# Fitting a minibinder to a HEPN domain

A surface that mixes charged and oily side chains poses two problems at once: a binder must cover the nonpolar groups without leaving nearby charges stripped of water and unpaired. Our target, a HEPN domain-containing protein from Umezawaea, offers such a surface, mostly helical and rich in arginine. Every structure and outcome here is a computed prediction, not a laboratory measurement.

The target sequence, possibly one domain of the protein: MNDRNVLDRLAHVERMLSDARTLDGVRVRCGAWLLRTTLERAVVALCAARCGPNGSMHAMLLSLPRYLDDDVAEDTAQLWHALCRAAHHHDYEIAPTVDELRGWHCDTARLADALLAELPDLLPRPRVEAGSRRRG

The starting 71-residue minibinder: MSKFDVEFLEETFEFFKQLVIDYPEEMDEEDIEEFLDFFDDLVDESENFTEEDKEYLKNYIKEFKEEVKRR

Structure prediction before any mutation:
Amino acid sequence: MNDRNVLDRLAHVERMLSDARTLDGVRVRCGAWLLRTTLERAVVALCAARCGPNGSMHAMLLSLPRYLDDDVAEDTAQLWHALCRAAHHHDYEIAPTVDELRGWHCDTARLADALLAELPDLLPRPRVEAGSRRRG
Amino acid sequence: MSKFDVEFLEETFEFFKQLVIDYPEEMDEEDIEEFLDFFDDLVDESENFTEEDKEYLKNYIKEFKEEVKRR
């Protein structure tokens, strides 16, 4: 499944990482925030396509094993929590590192792809075009 | 040092603005407000910005918010 919005966000974080000589706590937090929103978009898209999004991101993450391997669902939830902490990090806390952001970028790309691959067929249910049109 | 951070945030705002332009059906008011709240907090909490830079960035965020609302 190709989601241009997701791909554009991932590409932007990749550009941030390519200029690693200027990365600091501000840029890593911004990168983590973008990755979190990317992952959330994929989770919401999957839940919406299956039974409709319901409740919080936590509730949707708990529902993921209904659609995904347990390992993928667990990895998604763990990554989401890590990205939340990184994006809302305060100055008095230890900031995430560039290497952590690079790992999160790779994981987000992998997990978003796995989530979006589980979307139902975007085409209508098996075509009834012949049957529907033949109702003359 | 703070010049690089200001330019970085401007580039990120322009990227987000482009997402709103490119994907208007996918970017609702809540998404945009979440982005703006995050960057407002980032500007306020960073020790890398002078008060002058913070005021500039706050105004930049405000202008972006108003521009998006006109869409």

Substitutions always refer to the binder. Each mutant is built on, and compared with, the best design so far, called the baseline.

## The loop and the aromatic side chains

We begin with Y23I + E34P, whose predicted binding is far weaker than the baseline's. In the binder's loop, Y23 lies against target R4, N5 and D8, hydrogen bonding to D8 and the R4 backbone. Isoleucine has no hydroxyl and only grazes N5. In helix 2, proline gives up E34's salt bridge to target R36 and may also distort the helix. Either change could be responsible.

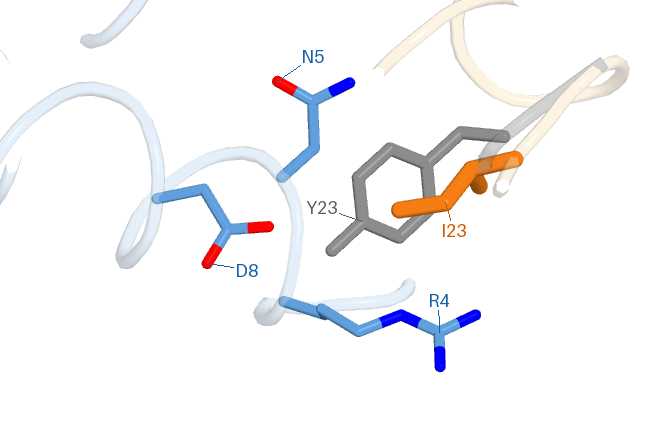
Y23I beside target R4, N5 and D8, with the old side chain gray, the new one orange and target residues blue. The close-ups each come from a single predicted structure, whose polar contacts are dashed; only those that persist from model to model count as bonds in the text.

L19Y + F38Q is expected to lower affinity sharply. In the baseline, binder L19 rests on target R9, while F38 sits among target R29, C30, W33 and A87. The mutant cannot be placed reliably, so its contacts are unknown. Plausibly, glutamine is too polar for that niche, or tyrosine too bulky beside R9.

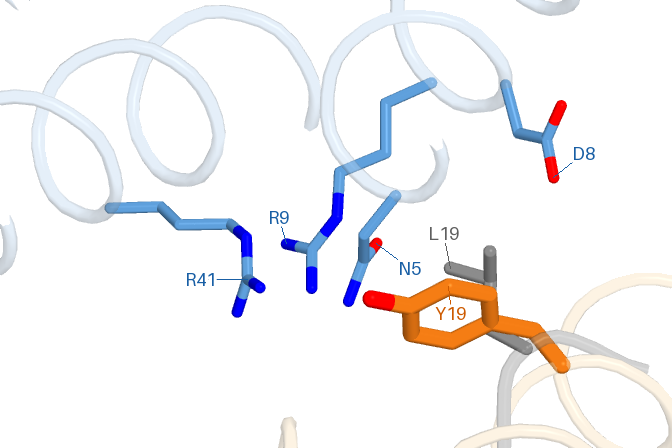
L19Y laid onto the earlier design's pose, with target N5, D8, R9 and R41.

If Y23M + F38P is made, binding is likely to be much poorer. Methionine touches target R41 and makes none of the tyrosine's hydrogen bonds. Proline retains only target R29 from the phenylalanine's niche, and the binder settles in a different position, perhaps because it has lost a ring in two separate regions.

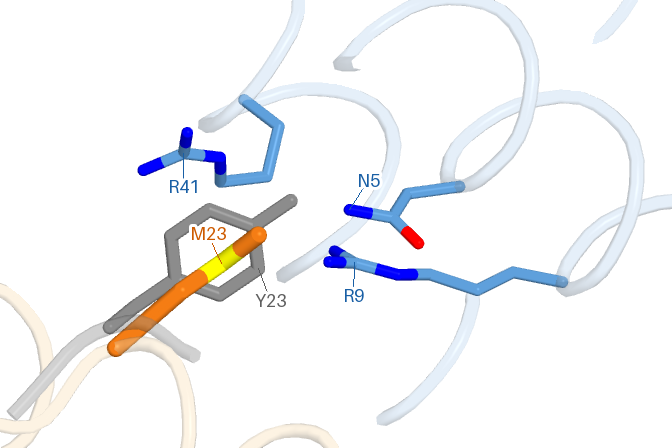
Y23M with target N5, R9 and R41, the old binder laid onto the new pose.

For F4M + F38A, modelled binding is far weaker. Binder F4 hydrogen bonds to target R27 through a backbone group, an interaction methionine could in principle preserve. Alanine, however, cannot fill the space of F38. That makes the missing ring the likelier cause, though no dependable bound structure emerges to check.

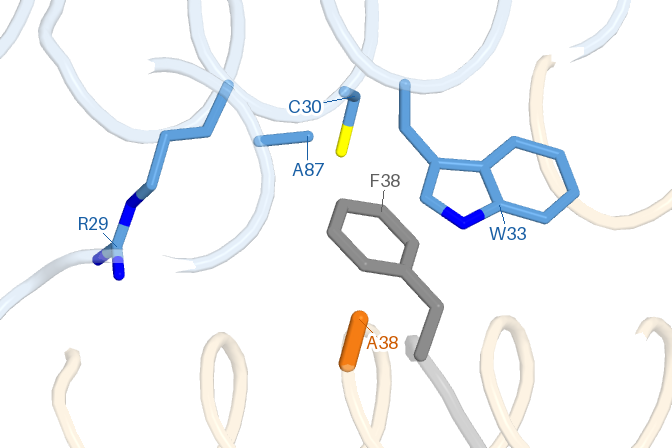
F38A with target R29, C30, W33 and A87.

T12Y + F35R is expected to reduce affinity greatly. In helix 1, T12 only brushes target H12 and M16, whereas tyrosine reaches M16, C30 and L34 and hydrogen bonds to the C30 backbone. Arginine still meets target W33, as F35 does, but brings positive charge to an arginine-rich surface. The binder moves, and Y23 loses its bond to the target's R4 backbone. New contacts at one position can come with losses elsewhere.

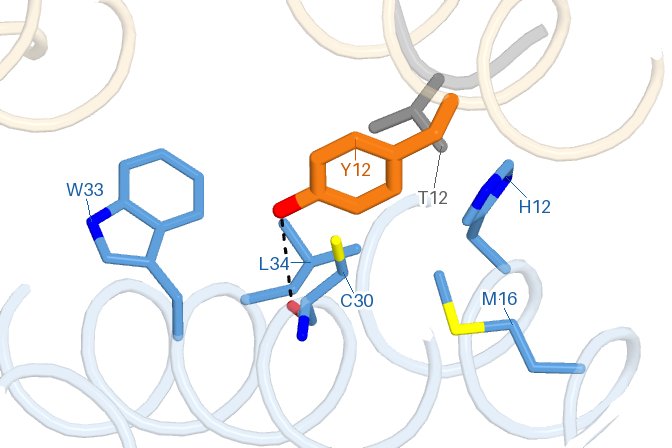
T12Y with target H12, M16, C30, W33 and L34.

With L19F + E26R, binding is likely to be much poorer. The binder's loop residue E26 forms a salt bridge with target R41 and a hydrogen bond with N5. Reversing its charge could turn attraction into repulsion, and phenylalanine may crowd target R9, where L19 rests. Both ideas are inferences, since the mutant finds no reliable placement.

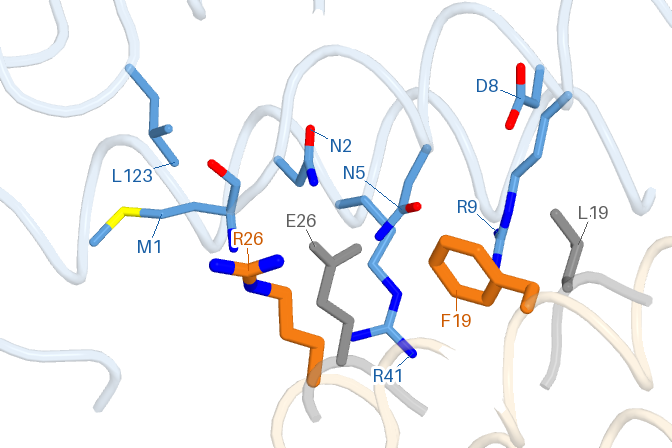
E26R and L19F with target M1, N2, N5, D8, R9, R41 and L123.

## Helix 2 and its arginine partners

The predicted binding of M27F + E45D is far weaker than the baseline's. Binder position 27 skims target N5 and R9 with either side chain. E45 forms a salt bridge to target R29, which the shorter aspartate hardly reaches here. Binder Y23 also loses contact with target D8 and the R4 backbone, so the larger ring may be disturbing the loop.

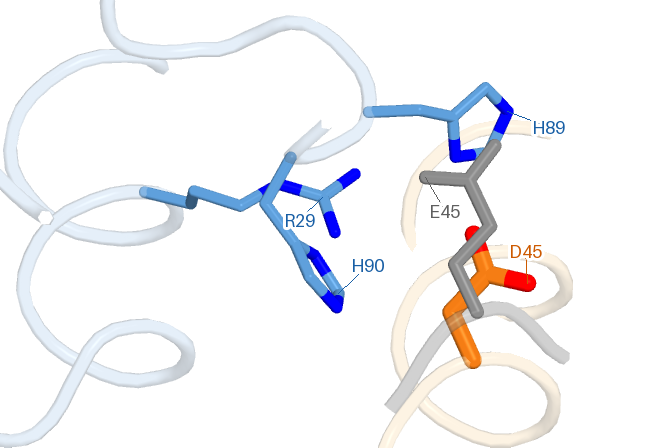
E45D with target R29, H89 and H90.

F38H + E45D is expected to lower affinity. This time D45 keeps the salt bridge to target R29, which directs suspicion toward position 38. Histidine is aromatic but smaller and more polar than phenylalanine, and it holds only target W33, letting go of R29, C30 and A87.

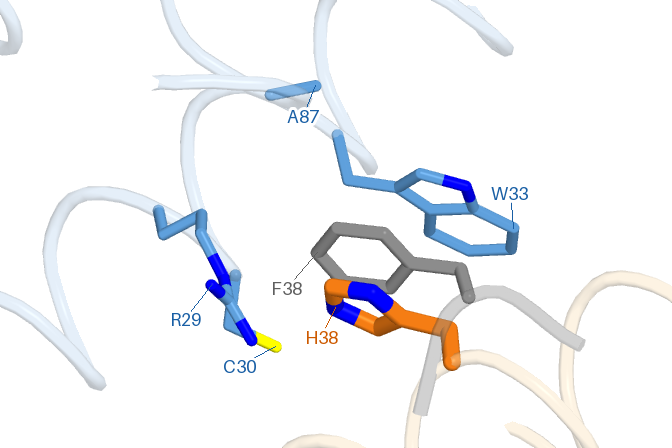
F38H with target R29, C30, W33 and A87.

If E34D + E45D is made, binding is likely to be better. Both acids shorten by one carbon yet keep their salt bridges, D34 to target R36 and D45 to target R29. D34 also hydrogen bonds to target W33, and binder F16 comes against that tryptophan. Shorter side chains may lose less freedom on binding, though neither substitution is tested alone. This mutant becomes the baseline, and it suggests that E45D by itself does not explain the two preceding losses.

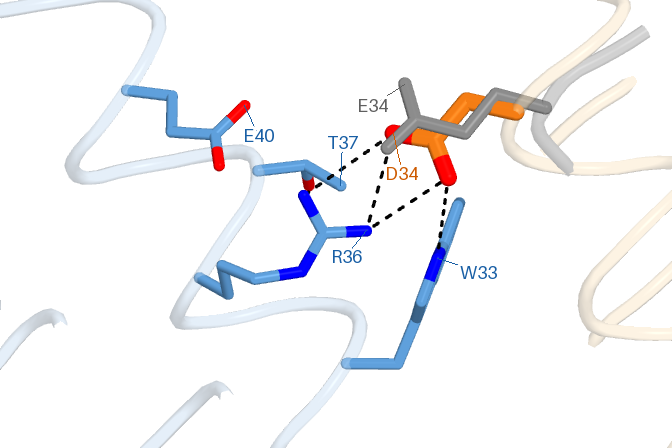
E34D with target W33, R36, T37 and E40.

For F15L + D34A, computed binding is far weaker than that of the new baseline. Binder F15 spans target D8, R9, H12 and L34, while leucine reaches just H12 and R15. Alanine forfeits both the salt bridge to target R36 and the hydrogen bond to W33. Lost coverage and lost polar pairing probably both contribute.

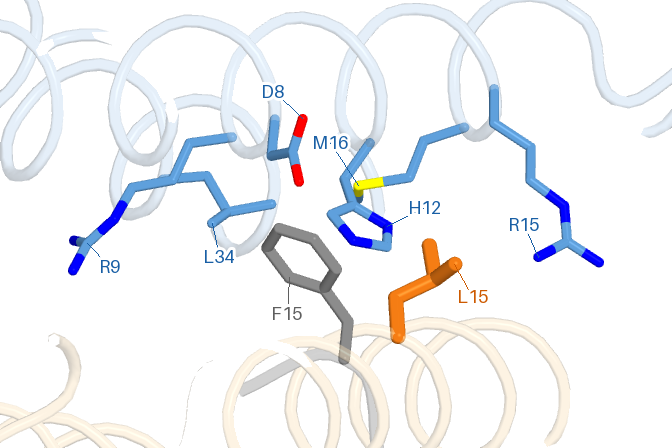
F15L with target D8, R9, H12, R15, M16 and L34.

## The N-terminal half of helix 1

E7K + T12F is expected to raise affinity. Binder position 7 makes no lasting target contact before or after. At position 12, threonine touches only target M16, while phenylalanine extends over M16, C30 and W33. Covering this nonpolar patch is the natural explanation, although lysine could act through overall charge. The earlier T12Y mutant also put a ring here, but carried a hydroxyl and F35R with it. Both new substitutions join the baseline.

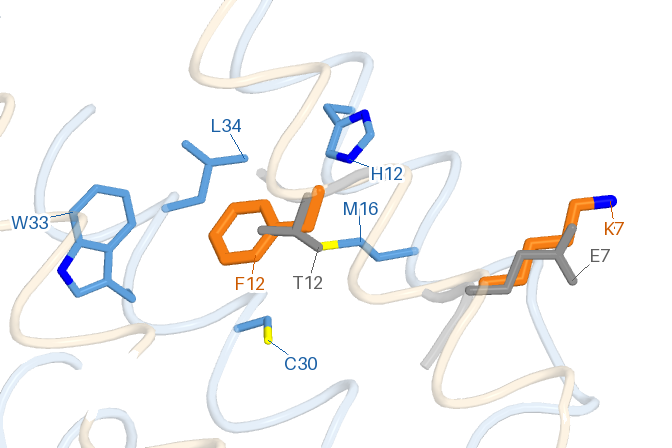
T12F and E7K with target H12, M16, C30, W33 and L34.

With F4E + D5E, binding is likely to be comparable. In the current baseline, binder F4 leans on target R21, and D5 meets target T22 and L23, hydrogen bonding to the L23 backbone. E4 stays against R21 and bonds to the T22 backbone, while E5 lies against L23 and V26 without the old bond. This edge apparently accepts an exchange of contacts. The baseline stands.

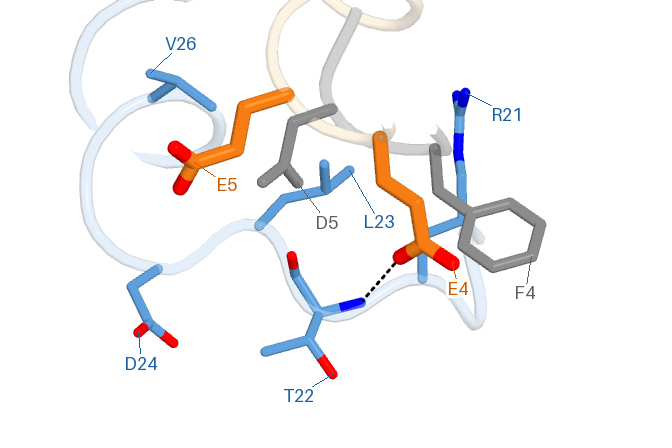
D5E and F4E with target R21, T22, L23, D24 and V26.

The predicted binding of D5E + L42V is on par with the baseline's. Here E5 preserves the contacts with target T22 and L23, including the backbone hydrogen bond. In helix 2, valine keeps leucine's contact with target R29 and adds C30, while binder D34 loses its hydrogen bond to target W33. Small gains and losses seem to cancel, and neither substitution is kept.

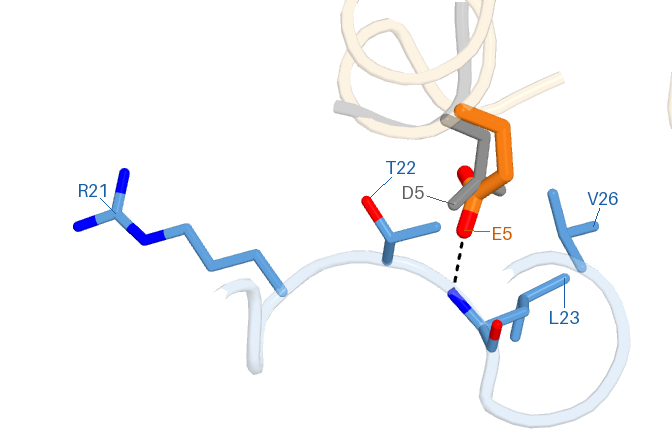
D5E with target R21, T22, L23 and V26.

## Around the rim of the interface

Y23Q + D34F is expected to lower affinity. Glutamine hydrogen bonds to target N5 and D8, but lacks the tyrosine's ring and its bond to the R4 backbone. Phenylalanine lies against target W33 and T37 at the price of the R36 salt bridge and the W33 hydrogen bond. The added nonpolar contact appears not to repay these losses.

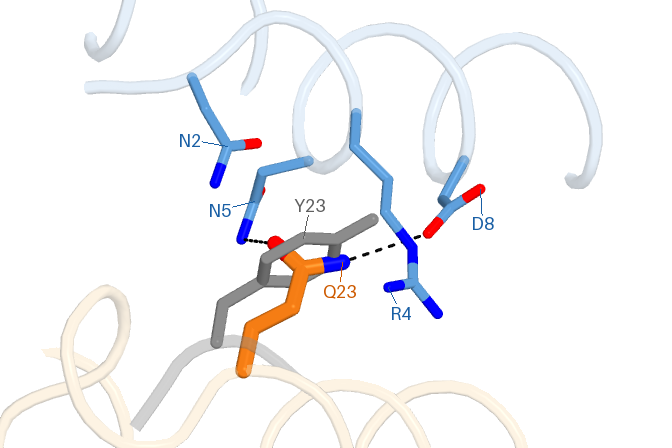
Y23Q with target N2, R4, N5 and D8.

If E26T + L42R is made, binding is likely to be much poorer. Threonine abandons the salt bridge to target R41 and the hydrogen bond to N5, merely grazing E40. Arginine at binder position 42 touches target V26 instead of R29, perhaps repelled by the latter's charge. The whole binder is displaced, and its D5 loses hold of target L23.

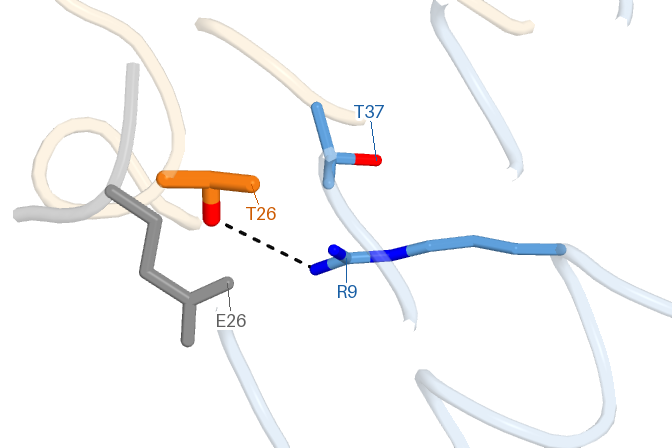
E26T with target R9 and T37, the old binder laid onto the new pose.

For F35I + N48M, modelled binding is far weaker. Isoleucine still touches target W33, and methionine, in a loop after helix 2, trades the asparagine's contact with target L23 for D24 and V26. The binder repositions, with F4 leaving target R21 and D5 leaving target T22. The local contacts do not explain so large a drop.

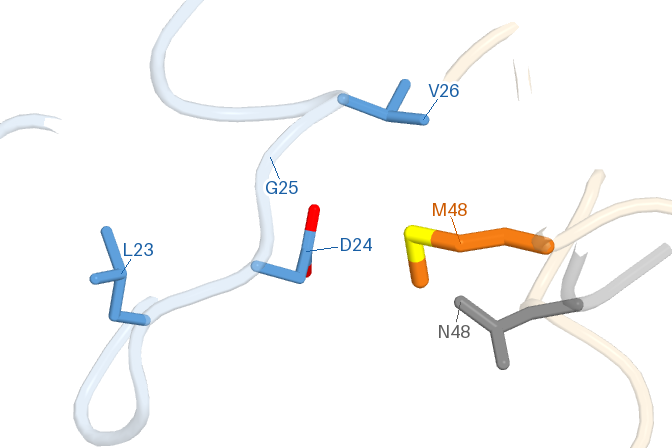
N48M with target L23, D24, G25 and V26.

F15D + D34Y is expected to reduce affinity. Aspartate at position 15 gains a salt bridge to target R15 and keeps H12, but uncovers D8, R9 and L34. Tyrosine lies along target W33, T37 and E40 and hydrogen bonds to R36 and E40, yet has no charge to pair with R36. The binder again sits differently. Ring and acid have in effect swapped places, and each seems better suited to its former site.

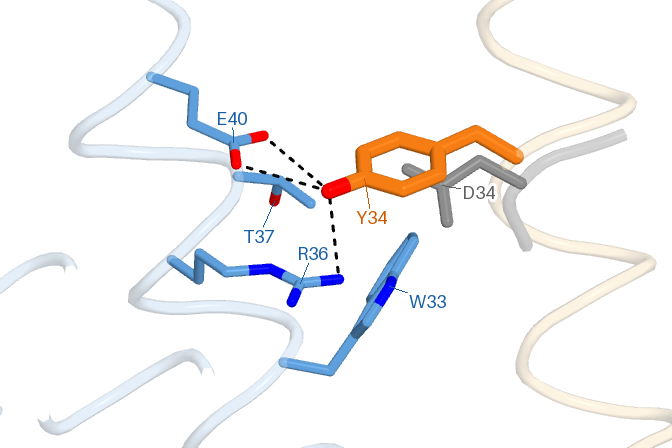
D34Y with target W33, R36, T37 and E40.

## The whole interface

The best design overall carries E7K + T12F + E34D + E45D. Its predicted binding is far stronger than that of the starting design, and its interface is modelled with confidence.

Its sequence: MSKFDVKFLEEFFEFFKQLVIDYPEEMDEEDIEDFLDFFDDLVDDSENFTEEDKEYLKNYIKEFKEEVKRR

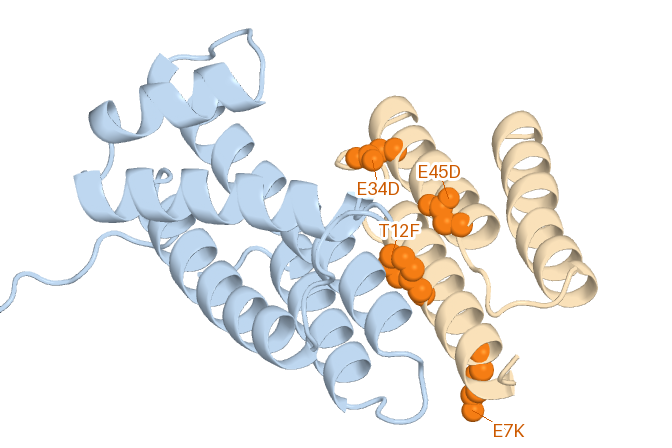
The final complex, with the target pale blue, the binder pale orange and side chains that differ from the start as orange spheres.

Because substitutions come in pairs, the preferences at single positions remain inferences. The predictions favor an aromatic core: binder F8 and F12 over target M16 and C30, F12, F16, F35 and F38 around target W33, and F15 across target R9, H12 and L34. Every mutant that replaces F15, F35 or F38 fares worse.

Around that core, they favor acids facing the target's arginines: binder E26 with R41, D34 with R36 and D45 with R29. They also favor keeping Y23, whose ring and hydroxyl suit the target's polar R4, N5 and D8, and L19 beside target R9. Binder positions 4 and 5 accept glutamate, and position 42 accepts valine, without predicted gain.

The predictions disfavor proline in helix 2, new arginines facing this arginine-rich site, larger rings at binder positions 19 and 27, and any exchange that gives up a core ring or a paired acid for contacts elsewhere.